Engineer: An exposed glutamate sits beside a leucine and a lysine on one helix of our target, an AraC-like DNA-binding protein from Chryseobacterium rhizosphaerae. The target sequence is: MAYTEKIIEQIKQGTVDIPVNGIDELRKPFKISLSKFKRDFKRETGTTARDYLIVKKIELARRFKVEDLVLTISEVVLKIGWDLSERQFANLFREKYGLTFGGKAI

The starting minibinder is: MSYTKEEREKLAKELKEKVEKKLKEELPNAEIEVRAIAIDGGEDKPELERVFIQARIKEKDEDWPRNHILMIFLPEIEKFEEKLKEFIKKIQ

How do they meet?

Analyst: Every structure and binding outcome here is a computed prediction, with nothing measured in an assay. Binder strands lie across the helix bearing target E75, L78 and K79, while binder W64 reaches from a loop to target Q10, L26, P29 and F30.

Engineer: The first step is binder replacement R56Y. Which binds more strongly, the variant or the start?

Analyst: The start is predicted to, by far. On the second strand, R56 forms a salt bridge with target E25 and a hydrogen bond to the P19 backbone. Tyrosine lacks the charge, which may explain why the variant has no reliable pose.

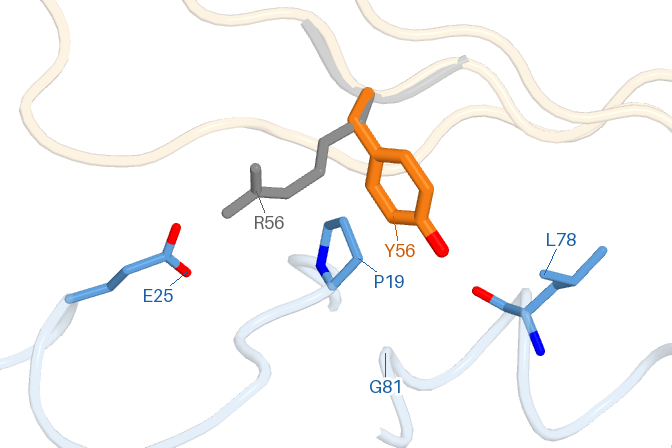
R56Y overlaid on the earlier pose near target P19, E25, L78 and G81, with the old side chain gray, the new orange and target residues blue. The close-ups each come from a single predicted structure, whose polar contacts are dashed; a bond that most other predictions lack is treated as absent in the text.

Engineer: Does I39Q weaken or strengthen binding?

Analyst: It weakens predicted binding sharply. I39, on the first strand, rests against target E75, and with glutamine the complex becomes uncertain. A branched, nonpolar side chain probably suits both the strand and that contact.

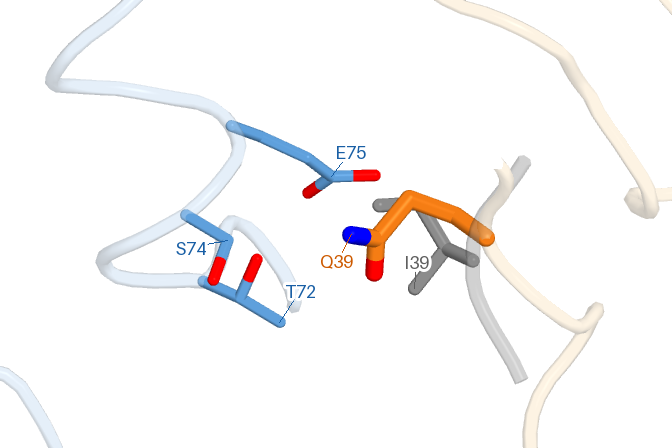
I39Q with target T72, S74 and E75.

Engineer: Does G41V impair binding?

Analyst: No, it improves predicted binding and becomes the current lead. Neither glycine nor valine at this loop position touches the target consistently, so contacts don't explain the gain. Valine might restrict a flexible loop.

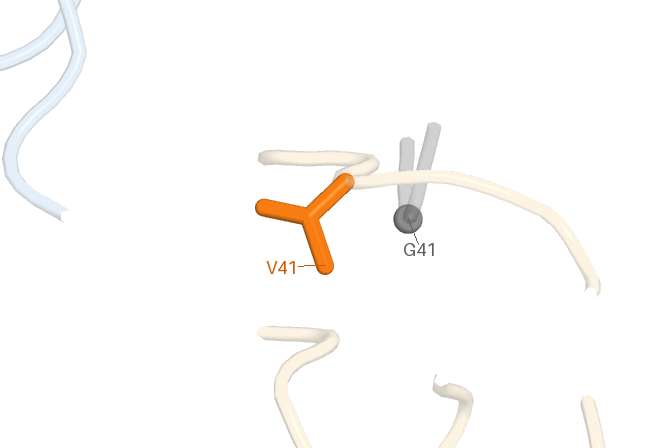
G41V, with no target residue close enough to be drawn.

Engineer: How does F52A fare against the current lead?

Analyst: Worse, in the prediction. F52, on the second strand, covers target E75, L78 and K79, whereas alanine only grazes L78. Binder I69 picks up L78 and binder M71 picks up E75, apparently without making up for the ring.

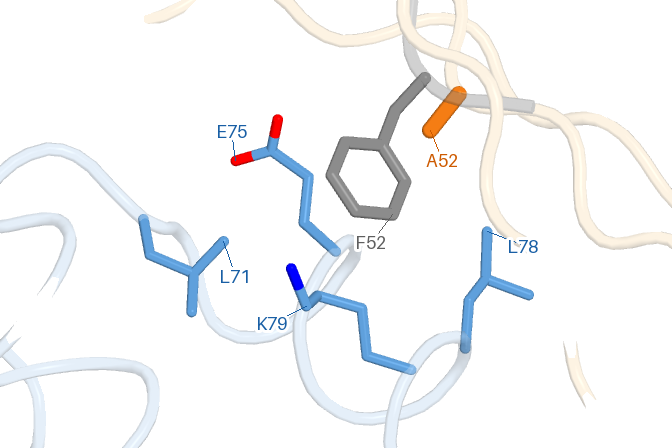
F52A with target L71, E75, L78 and K79.

Engineer: Is binding gained or reduced with F52M?

Analyst: Neither; it is predicted to be about the same, and the current lead stays. Methionine lies against the same target residues. That suggests nonpolar coverage matters more than aromaticity, since even glutamate and lysine offer hydrocarbon stems to rest on.

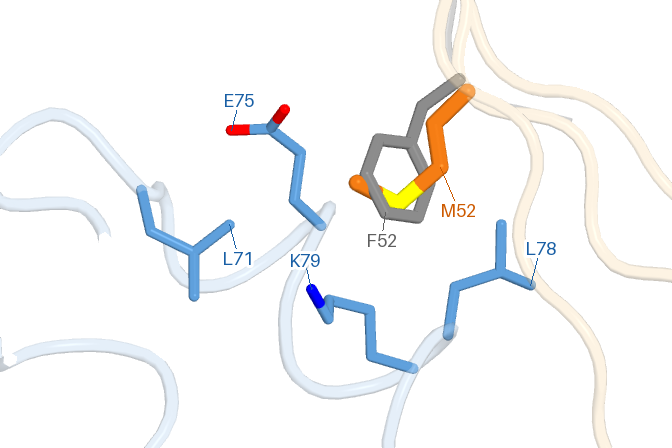
F52M with target L71, E75, L78 and K79.

Engineer: How does F52W rank against the current lead?

Analyst: The lead is expected to bind far more strongly. The variant cannot be placed with confidence, perhaps because tryptophan's double ring is too bulky for the space over target E75, L78 and K79.

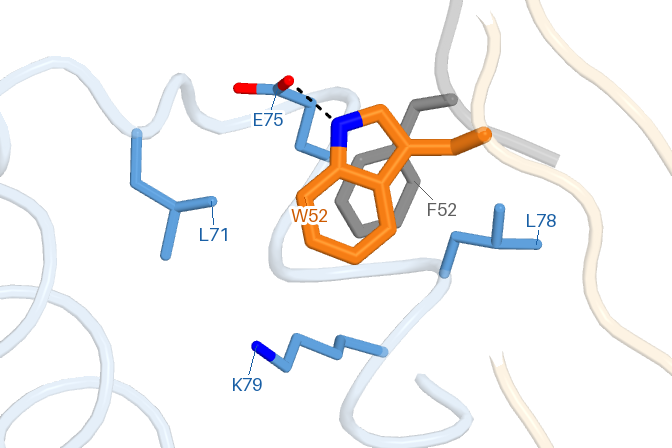
F52W with target L71, E75, L78 and K79.

Engineer: Does R50Y strengthen or weaken binding?

Analyst: It greatly weakens modelled binding. R50, also on the second strand, pairs with target E75 and donates a hydrogen bond to the V70 backbone. Tyrosine cannot form that salt bridge, and no dependable pose emerges.

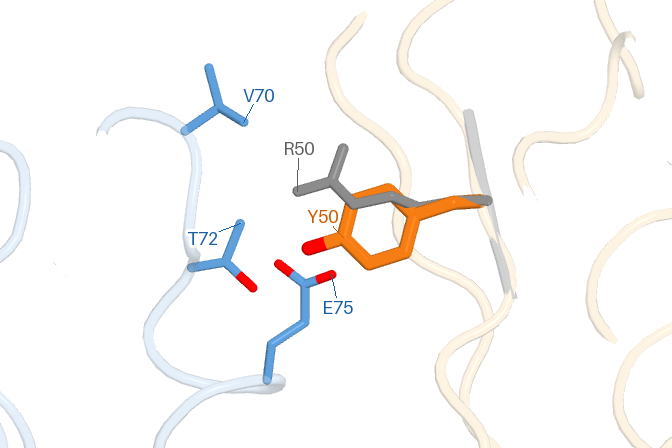
R50Y overlaid on the earlier pose, with target V70, T72 and E75.

Engineer: Is binding impaired by F52T?

Analyst: Yes, severely in the prediction, and the binder's placement is unresolved. Threonine is probably too short to cover target E75, L78 and K79. Smaller alanine does less harm, though, so the hydroxyl or branched shape may add a penalty.

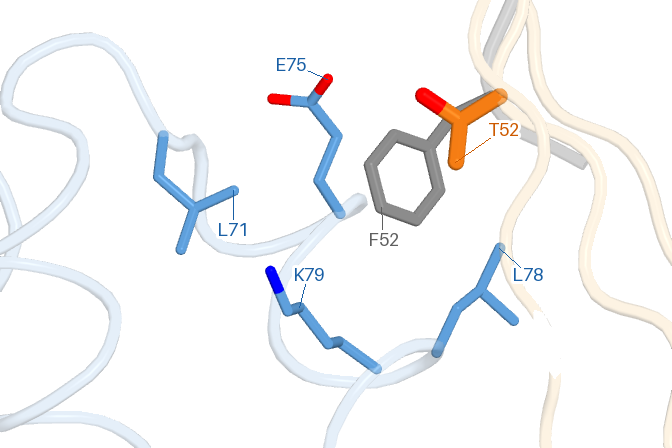
F52T overlaid on the earlier pose, with target L71, E75, L78 and K79.

Engineer: How does the Q54R variant fare?

Analyst: It is predicted to fare far better, and becomes the current lead, keeping V41. On the second strand, glutamine rests on target L78 and hydrogen-bonds to its backbone. Arginine keeps the packing but loses the bond, so direct contacts don't explain the gain. Positive charge near target D17 may help.

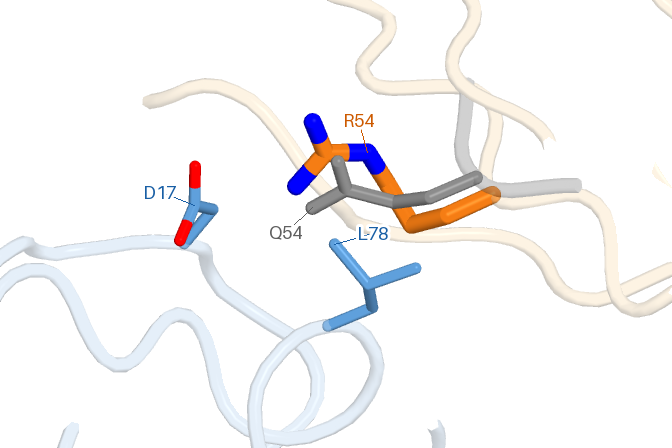
Q54R with target D17 and L78.

Engineer: Does R50K gain or lose binding?

Analyst: It loses a great deal of predicted binding. Lysine keeps the salt bridge with target E75 but not the bond to the V70 backbone. Binder I37 also loses contact with target E75, and binder R66 with target V16. Charge alone seems insufficient; arginine's broad tip can engage both E75 and V70.

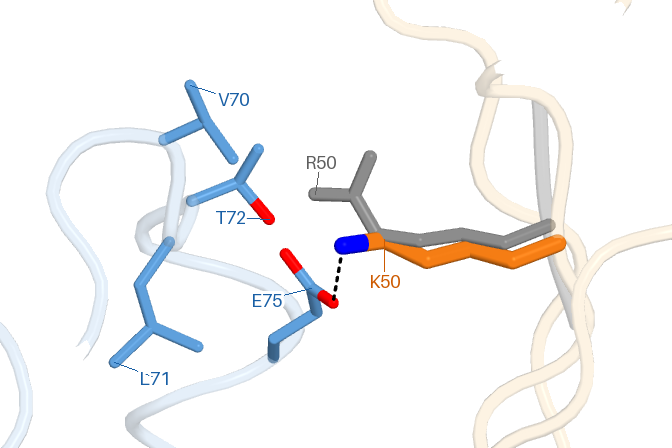
R50K with target V70, L71, T72 and E75.

Engineer: Which is stronger, I69Q or the current lead?

Analyst: The lead, by a wide predicted margin. At this third-strand position, both side chains lie against target K79. Binder R54 even gains a salt bridge with target D17, though binder R66 loses target V16. These contacts leave the size of the drop unexplained; a polar amide may suit the lysine's stem poorly.

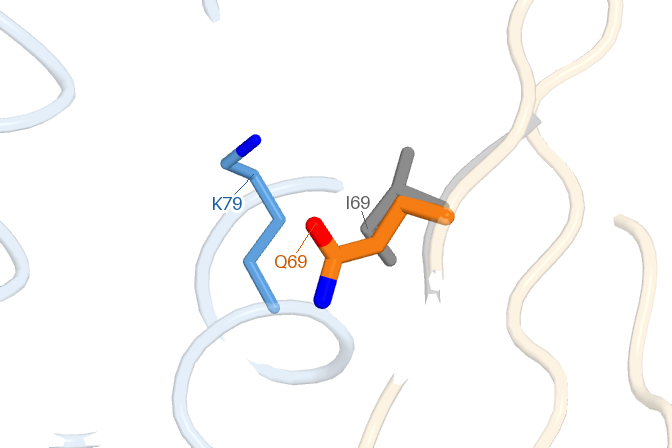
I69Q with target K79.

Engineer: Does R56Q weaken the interaction or strengthen it?

Analyst: It is expected to weaken it greatly. In the current lead, R56 has a different partner than at the start, lying against target D17 in a salt bridge. Neutral glutamine makes no lasting contact. Binder R66 also loses its packing on target T15, and binder N67 its hydrogen bond to D17, so R56 may hold that target loop close.

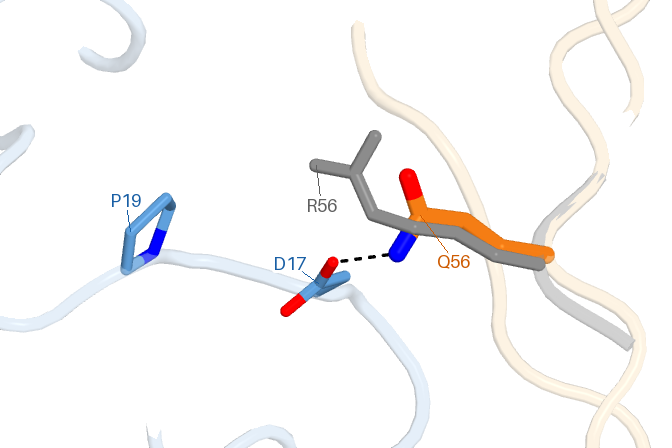
R56Q with target D17 and P19.

Engineer: Does R50S impair binding?

Analyst: Yes, predicted binding falls steeply, with no trustworthy pose. Serine can form hydrogen bonds, but it is uncharged and probably too short to reach target E75 and V70 as arginine does.

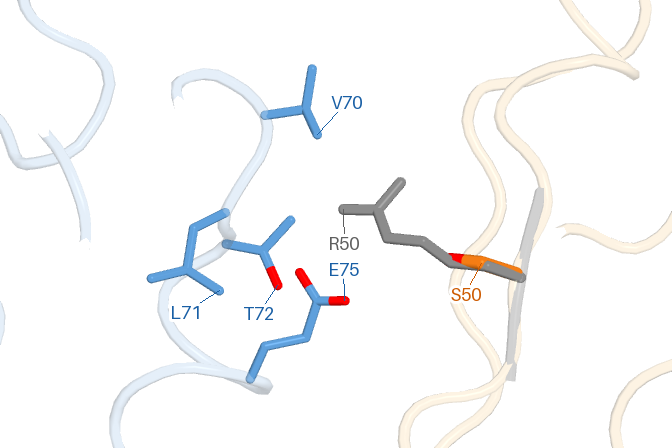
R50S overlaid on the earlier pose, with target V70, L71, T72 and E75.

Engineer: How does R50E compare with the current lead?

Analyst: It fares far worse in the prediction, and its position on the target is uncertain. Glutamate would be expected to repel target E75, and it has no donor for the V70 backbone.

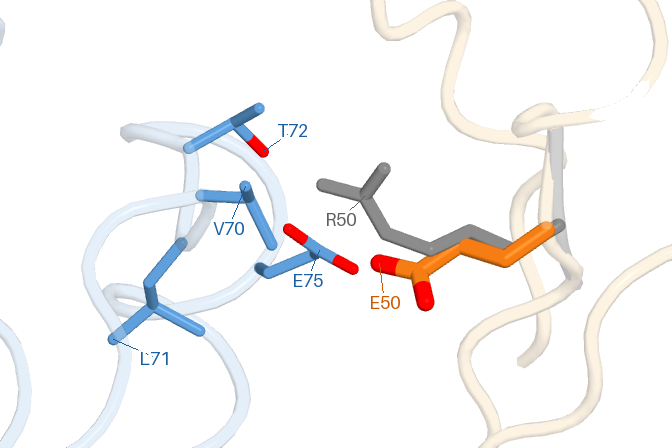
R50E overlaid on the earlier pose, with target V70, L71, T72 and E75.

Engineer: Is binding gained or reduced with R50T?

Analyst: Heavily reduced, as modelled, again without a settled pose. Threonine generally suits strands, but it lacks the length and charge that arginine brings to target E75 and V70.

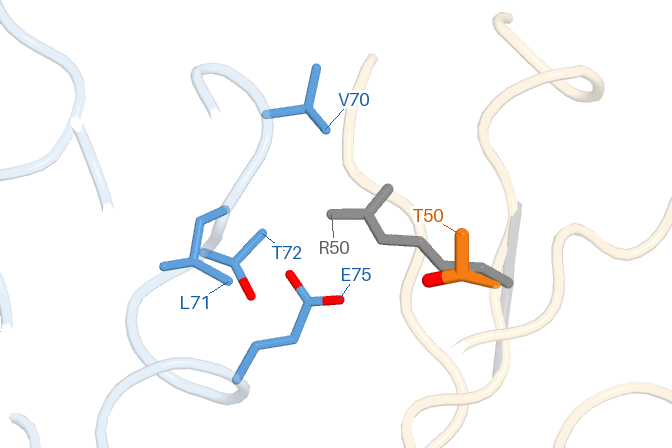
R50T overlaid on the earlier pose, with target V70, L71, T72 and E75.

Engineer: Where does D63W rank against the current lead?

Analyst: The lead is predicted to bind much more strongly. D63 touches target P29 from the binder loop that carries W64. Tryptophan often stacks well on proline, yet the variant has no convincing pose. Its bulk may disturb the loop, or the lost negative charge may matter.

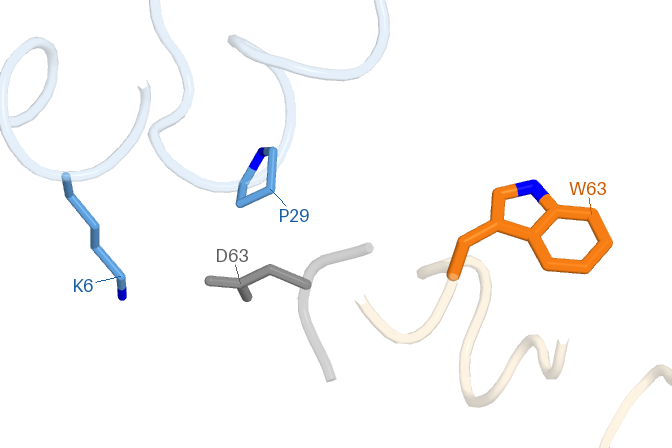
D63W with target K6 and P29.

Engineer: Which design is best overall?

Analyst: The one carrying G41V and Q54R, which has a confidently modelled interface and is predicted to bind far better than the start. Its sequence is: MSYTKEEREKLAKELKEKVEKKLKEELPNAEIEVRAIAIDVGEDKPELERVFIRARIKEKDEDWPRNHILMIFLPEIEKFEEKLKEFIKKIQ

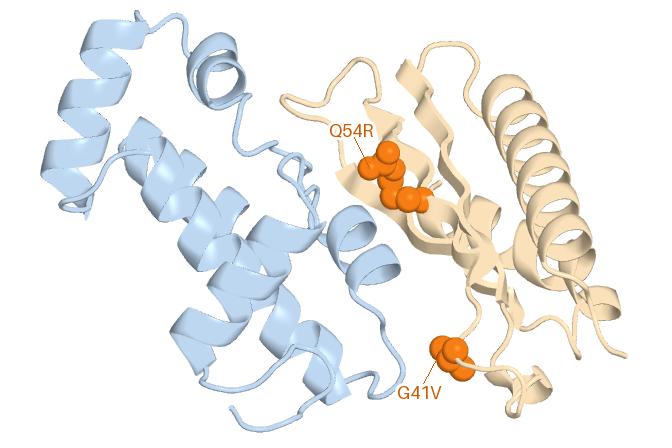
The final complex, with the target pale blue, the binder pale orange and side chains that differ from the start as orange spheres.

Engineer: What does this target want from a binder?

Analyst: The predictions favor nonpolar coverage of the target helix, flanked by arginines facing acidic residues. Binder position 52 needs phenylalanine or methionine over target E75, L78 and K79. Isoleucine is preferred to glutamine at binder positions 39 and 69, against target E75 and K79 respectively.

Arginine is favored at binder position 50, for target E75 and the V70 backbone, at 56, for target D17, and at 54, over target L78. In the binder's loops, the predictions prefer valine to glycine at 41 and aspartate to tryptophan at 63. Binder W64 nestles among target I7, V16, I18, L26, P29 and F30, while binder I37 and N67 also contribute contacts, though no step tests these positions.

The predictions argue against short or oversized side chains at 52, and against giving up arginine at 50 or 56, even for lysine at 50.